Q: The target is a DUF736 domain-containing protein, with this sequence: MHLGTFTRTENGFFGQITSFLMADDLAIIPNENRTSENAPDYRVLRGLDDDGTDVGCAWARQGERIGLWLAVMIDDPLFVRPLRVRLMPDRDSADSFRLVWNRPEWRHGPH

The starting design is an 84-residue minibinder: GMEQVGRVLDRYIRLVREASARYPSDEEFLAVARGHFFEAQDEVRALMAEAGPEEAREMRRVFYKTSHDAMLEIKRERAEAARQ

Computed backbone of the complex, before any changes:
């Protein structure tokens, strides 16, 4: 499921998310204050630039065919649980990315 | 103006607190709260569209920070009440 389109710049990834959980601008910017090797590579902010509310983080991944993509986690007080999504490159442009949510394989019931 | 943003926030918070009292289930409460949030967000965006760029940025900042902090407080209160 496609949740939005993002543009990569030298300062990060910028775009919009549209879903039942959140509809706003997001800025995914480099995390300059990494404290460990497993720390996120990016911060996710609600807004147009680096002055927004922190709503998540992301880790850079490298796919064999697709190249760079991001594993993204978004959380907000309005969510029951964090939203896990992927920022995937578009085939048409090196600077265009799509935010994608794939329903996980259903385990038997959310009981 | 900013007075109108304050009125939108006051109504939003009142509606979310009413939903909190009505729906013990977090899933139901948050679904209703999200609906109230989207309505408030649309109202503030309409106010921002009529304001100059500097005022619109302040409206956006105040709306998101205040609504975020209020929701955190309400969720904390719900968690404490559920422990009784």
């Amino acid at each position: 499921m496609h949740l939005g389109t993002f543009t990569r710049t030298e300062n990060g990834f910028f775009g919009q998310i549209t879903s039942f959980l959140m509809a706003d601008d997001l800025a995914i910017i480099p995390n300059e204050n990494r404290t460990s090797e497993n720390a996120p590579d990016y911060r996710v902010l609600r807004g147009l630039d680096d002055d927004g509310t922190d709503v998540g983080c992301a880790w850079a991944r490298q796919g064999e065919r697709i190249g760079l993509w991001l594993a993204v986690m978004i959380d907000d007080p309005l969510f029951v649980r964090p939203l896990r999504v992927r920022l995937m490159p578009d085939r048409d442009s090196a600077d265009s990315f799509r935010l994608v949510w794939n329903r996980p394989e259903w385990r038997h019931g959310p009981h | 103006g900013m007075e109108q943003v304050g009125r939108v926030l006051d109504r939003y918070i009142r509606l979310v607190r009413e939903a909190s009292a009505r729906y013990p289930s977090d899933e139901e409460f948050l679904a209703v709260a999200r609906g109230h949030f989207f309505e408030a967000q649309d109202e503030v965006r309409a106010l921002m569209a009529e304001a100059g760029p500097e005022e619109a940025r302040e409206m956006r900042r105040v709306f998101y920070k205040t609504s975020h902090d209020a929701m955190l407080e309400i969720k904390r209160e719900r968690a404490e009440a559920a422990r009784q």

Where do the two meet?

A: The binder's second and third helices lie against the target's loops and strands. Target loop residues Phe20, Leu21, Met22, Pro77, Leu78 and Val80 offer nonpolar surface, while the strands supply Ala23 and the polar side chains of Asp24, Arg46 and Thr53. However plausible they seem, all the structures and binding effects here are computed predictions, not measurements.

Q: Would M71N count as an affinity-maturing mutation in the predictions?

A: No, predicted affinity stays about flat. Binder Met71, in helix 3, rests against target Pro77 and Leu78, and the smaller, polar asparagine touches both as well. That suggests the contact does not require a long nonpolar side chain. The starting design remains the current lead.

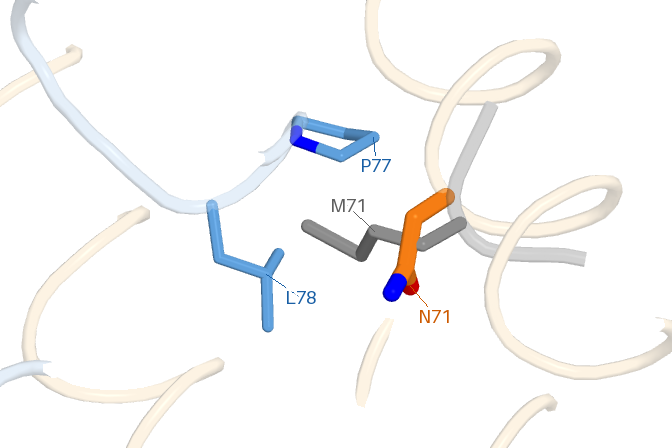
M71N beside target Pro77 and Leu78, with the old side chain in gray, the new one in orange and target residues in blue. The close-ups each come from a single predicted structure, whose polar contacts are dashed; some don't hold up in repeat predictions, and the text doesn't count them.

Q: Where does the K75I mutant stand relative to the current lead?

A: Far behind in predicted binding. Binder Lys75, in helix 3, lies against target Pro77 and hydrogen-bonds to the backbone of Pro77 and Phe79. With isoleucine, no reliable binding arrangement emerges, probably because its short hydrocarbon side chain cannot donate those bonds.

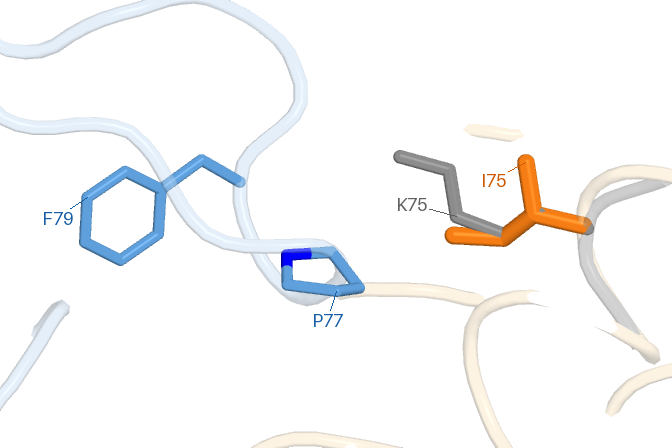
The K75I mutant laid onto the earlier design's pose, with target Pro77 and Phe79.

Q: True or false: L30T strengthens predicted binding.

A: False; modelled binding gets much weaker. Binder Leu30, in helix 2, nestles against target Leu78 and Val80, whereas the mutant cannot be placed with confidence. Threonine is shorter and partly polar, so it likely covers this nonpolar patch poorly.

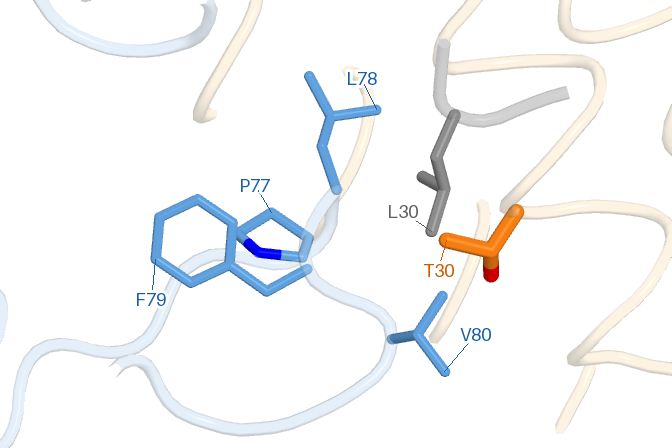
L30T with target Pro77, Leu78, Phe79 and Val80.

Q: Is F38D harmful or helpful to the complex?

A: Harmful, by prediction. Binder Phe38, in helix 2, presses against target Phe20 and Met22, while aspartate finds no lasting contact. Binder Arg34 also leaves target Leu78, moving its hydrogen bond to the backbone of target Leu21, and binder Gln41 loses its bond to the backbone of target Ala23. A small charged group seems ill suited to these greasy neighbours.

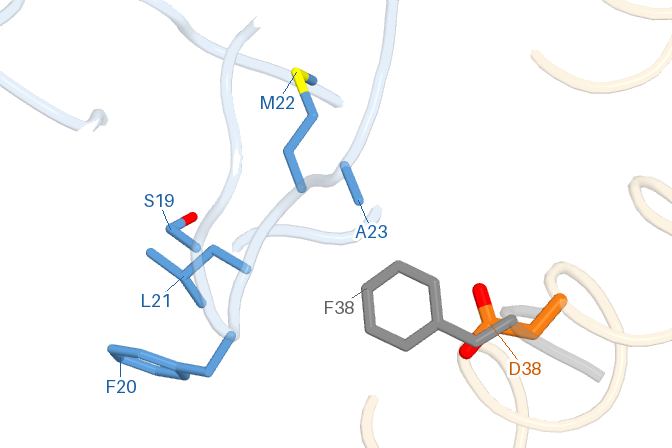
F38D with the target stretch from Ser19 to Ala23.

Q: Is the H68L mutant expected to bind more tightly than the current lead?

A: No, it is expected to bind far less tightly. Binder His68, in helix 3, touches target Thr53 and Pro77, and with leucine the binder's placement becomes uncertain. Histidine's flat, polar ring may fit this partly polar spot in a way that a branched hydrocarbon cannot.

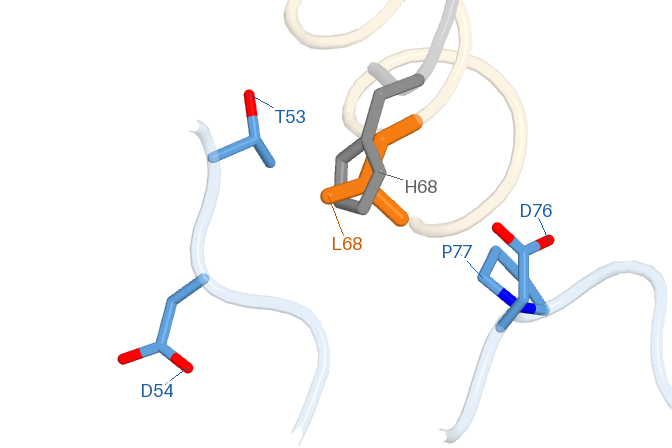
H68L with target Thr53, Asp54, Asp76 and Pro77.

Q: Is predicted binding gained or reduced with Y64N?

A: Gained, according to the prediction. Binder Tyr64, in helix 3, lies against target Asp24 and Arg46 and hydrogen-bonds to Asp24. Asparagine keeps that bond and the Arg46 contact, and its own backbone now hydrogen-bonds to Arg46. Binder Arg60 also comes to rest on target Leu48. The smaller polar residue may let the helix settle better against the strands. This mutant becomes the current lead.

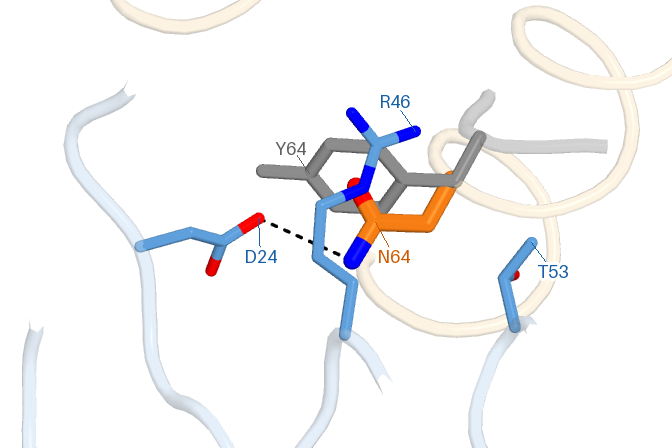
Y64N with target Asp24, Arg46 and Thr53.

Q: Would E27F be predicted to mature affinity?

A: No, it sharply erodes predicted affinity. In the current lead, binder Glu27 in helix 2 touches target Val80 and forms a salt bridge with target Arg81. The mutant has no dependable docked arrangement. Phenylalanine cannot pair with the charge, and its bulk may also be hard to accommodate.

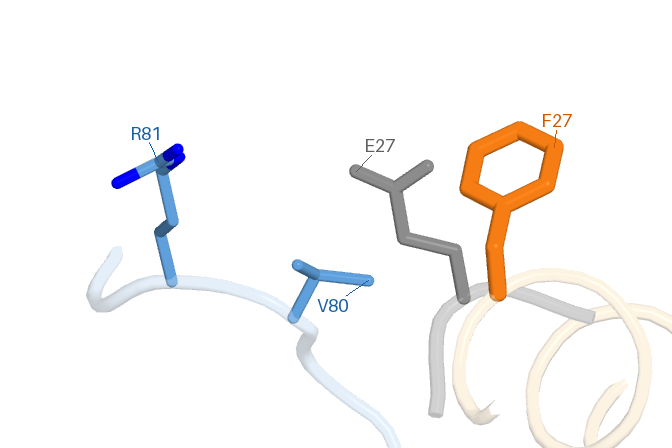
E27F with target Val80 and Arg81.

Q: Where does H68W stand against the current lead?

A: Far behind, as modelled. The contacts of binder His68 with target Thr53 and Pro77 give way to an uncertain placement. Tryptophan offers a ring and a hydrogen-bond donor but is much larger. Together with H68L, this suggests that the site favors histidine's particular combination of size, shape and polarity.

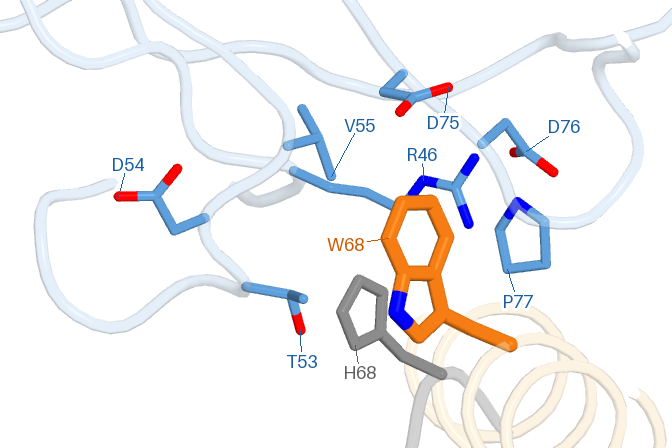
H68W with nearby target residues, including Arg46, Thr53 and Pro77.

Q: True or false: F29M improves computed binding.

A: True, computed binding improves. Neither phenylalanine nor methionine at this helix 2 position keeps in contact with the target, so the contacts do not explain the gain. A subtle shift in the binder's own packing next to its Leu30 is one possibility. The current lead now carries F29M/Y64N.

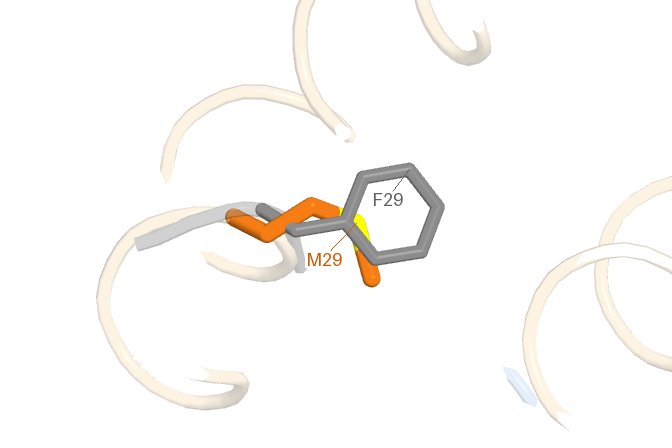
F29M, with no target residue close enough to be drawn.

Q: Does G35R help or harm the complex?

A: Neither; it is predicted to be roughly neutral. Binder Gly35 in helix 2 has no persistent partner on the target, and even the long arginine finds none. The mutation is not kept.

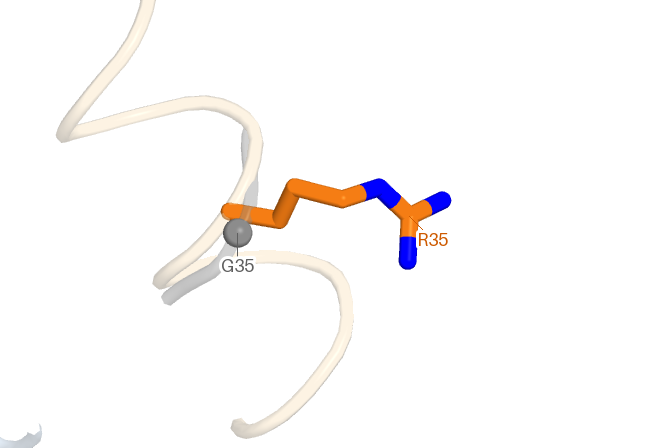
G35R, with no target residue near enough to show.

Q: Does the R34M mutant bind more tightly in the predictions?

A: No, it is predicted to bind much less tightly. Binder Arg34, in helix 2, spans target Leu21 and Leu78 and hydrogen-bonds to the Leu78 backbone. Methionine yields no trustworthy pose. It can mimic arginine's nonpolar stem but lacks the charged, hydrogen-bonding tip, which is probably the important loss.

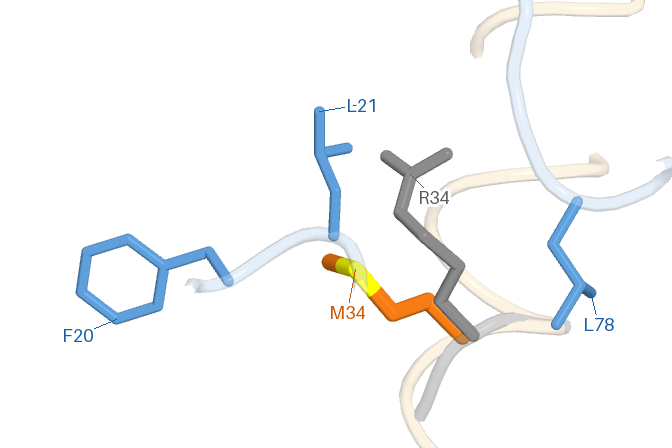
The R34M mutant laid onto the earlier design's pose, with target Phe20, Leu21 and Leu78.

Q: Is modelled binding gained or reduced with R22K?

A: Neither; modelled binding is essentially unchanged. Binder Arg22 sits in helix 1 without engaging the target. Lysine keeps the positive charge and likewise stays out of the interface, and the current lead stands.

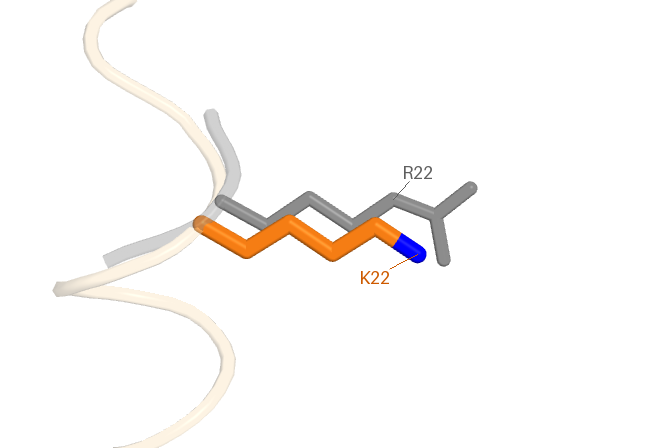
R22K, with no target residue within drawing range.

Q: Would G52P be expected to mature affinity?

A: No, predicted affinity holds about level. Binder Gly52 lies in the loop between helices 2 and 3. Proline generally stiffens a backbone, but neither residue has a steady contact with the target, and glycine stays.

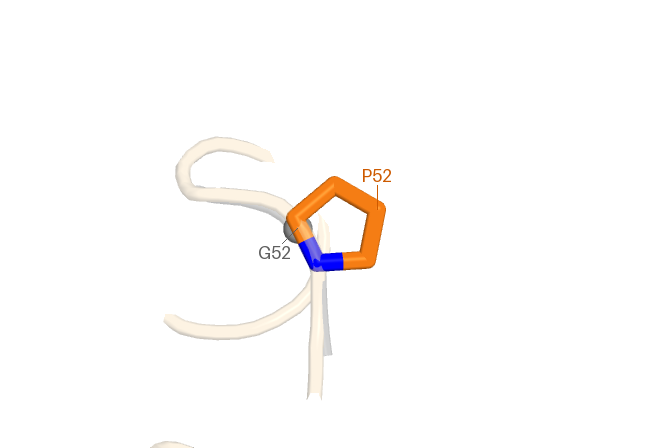
G52P, with no target residue close enough to appear.

Q: How does E50A compare with the current lead?

A: About level in predicted binding. Neither binder Glu50, in helix 2, nor the alanine replacing it holds on to the target, so this charge appears dispensable. The mutation is not carried forward.

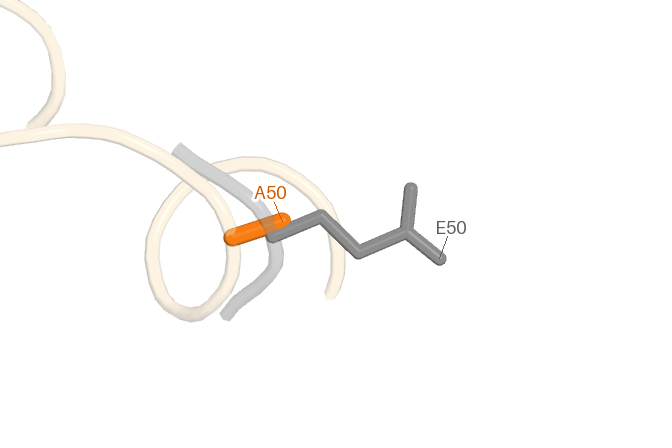
E50A, with no target residue near enough to be drawn.

Q: True or false: R34I strengthens modelled binding.

A: False; modelled binding becomes far weaker. Where binder Arg34 bridges target Leu21 and Leu78, isoleucine leaves the complex without a convincing arrangement. Like methionine, its side chain cannot hydrogen-bond to the target backbone. Both results suggest that nonpolar contact alone is insufficient here, even between leucines.

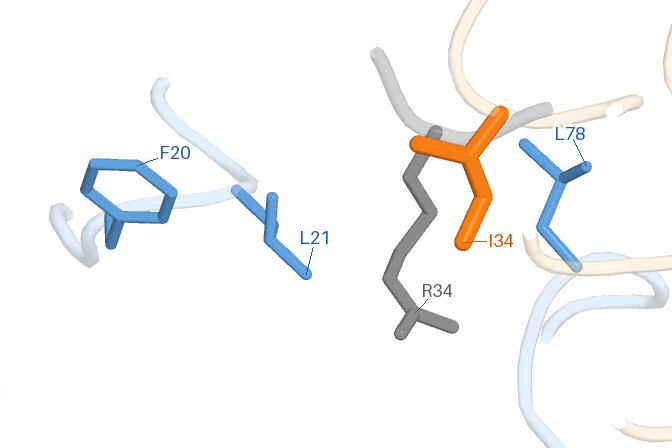
R34I with target Phe20, Leu21 and Leu78.

Q: Is F38V helpful or harmful to the complex?

A: Very harmful in the prediction. Binder Phe38 covers target Phe20 and Met22, but valine only grazes target Leu21. Binder Arg45 loses both its hydrogen bond to the target's Ala23 backbone and its salt bridge to Asp24, and binder Arg60 comes off target Leu48. Since valine and aspartate both fall short, the position seems to need the ring's reach as well as its nonpolar character.

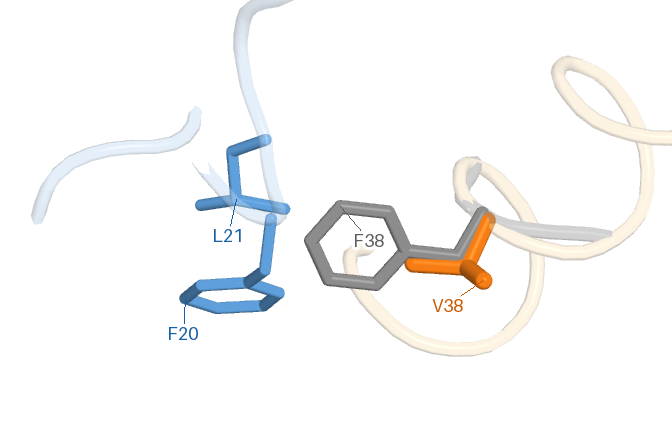
F38V with target Phe20 and Leu21, the old binder laid onto the new pose.

Q: Is the N64H mutant predicted to bind more tightly than the current lead?

A: No, about as tightly, by prediction. In the model of F29M/Y64N, binder Asn64 rests on target Arg46 without the hydrogen bonds seen earlier. Histidine keeps that contact and adds a bond to target Asp24, to no clear benefit. Tyrosine makes that bond too, so compact size may matter more here than the bond itself. Asn64 stays.

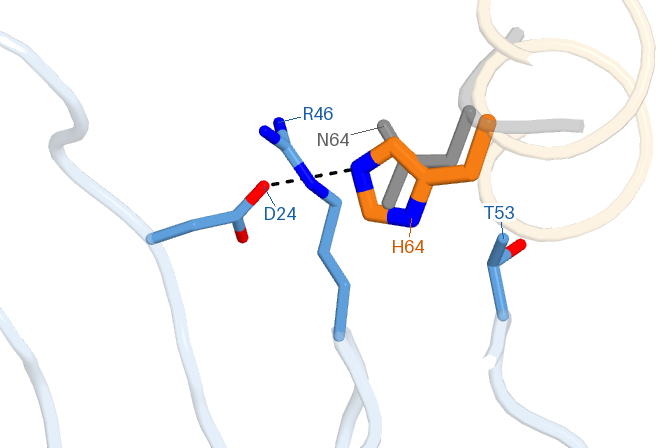
N64H with target Asp24, Arg46 and Thr53.

Q: Is computed binding gained or reduced with R45A?

A: Computed binding is greatly reduced. Binder Arg45, in helix 2, hydrogen-bonds to the backbone of target Ala23 and pairs with the charge of target Asp24. Alanine's methyl group can do neither, and the mutant has no reliable placement, which suggests that this arginine anchors the binder to the strand.

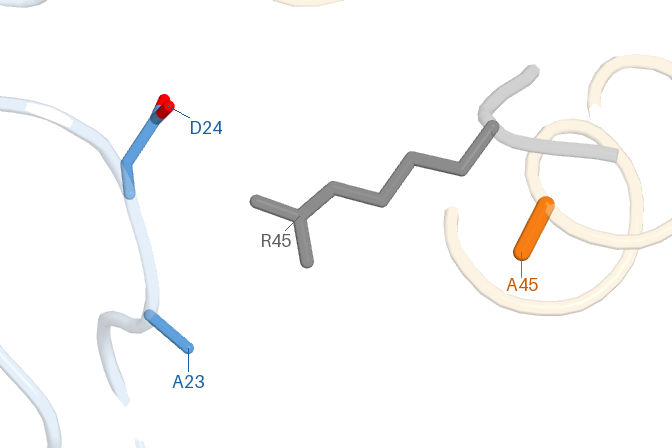
R45A with target Ala23 and Asp24.

Q: Would A33L count as affinity-maturing in the predictions?

A: No, it erodes predicted affinity. Binder Ala33, in helix 2, only brushes target Leu78, and leucine does no more. The contacts do not account for the loss, though the extra bulk might disturb the binder's own packing.

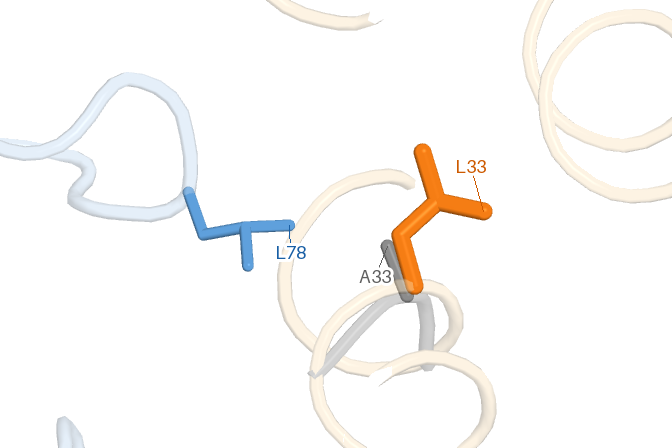
A33L with target Leu78.

Q: Which design comes out best overall?

A: F29M/Y64N, which is predicted to bind far better than the starting design and has a confidently modelled interface. Its sequence is: GMEQVGRVLDRYIRLVREASARYPSDEEMLAVARGHFFEAQDEVRALMAEAGPEEAREMRRVFNKTSHDAMLEIKRERAEAARQ

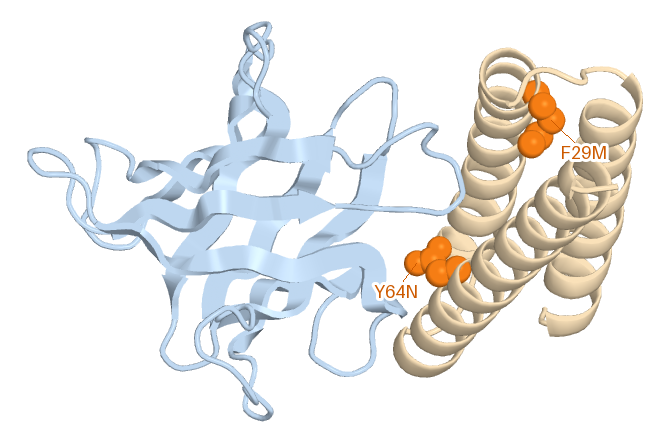
The whole final complex, with the target in pale blue, the binder in pale orange and the side chains changed by F29M/Y64N as orange spheres.

Q: What does this target want from a binder?

A: The predictions favor substantial nonpolar side chains against its loops: binder Leu30 on target Leu78 and Val80, and the ring of binder Phe38 on target Phe20 and Met22. They also favor long, positively charged side chains that hydrogen-bond to the target's backbone. Binder Arg34 reaches target Leu78, binder Lys75 reaches target Pro77 and Phe79, and binder Arg45 reaches target Ala23 while pairing with Asp24.

Elsewhere on the binder, they favor histidine at 68, glutamate over phenylalanine at 27, and a compact polar residue, asparagine or histidine, at 64 beside target Arg46. Methionine is preferred to phenylalanine at binder position 29, for reasons the contacts leave open. Binder Phe37, Gln41, Arg60 and Leu72 also line the interface, but no mutant tests what they need. Binder position 71 tolerates asparagine, and the mutations at 22, 35, 50 and 52 make little difference.

The predictions argue against shrinking the binder's Leu30 or Phe38, swapping its backbone-bonding arginines or lysine for nonpolar residues, replacing its His68 with leucine or tryptophan, and enlarging its Ala33 to leucine.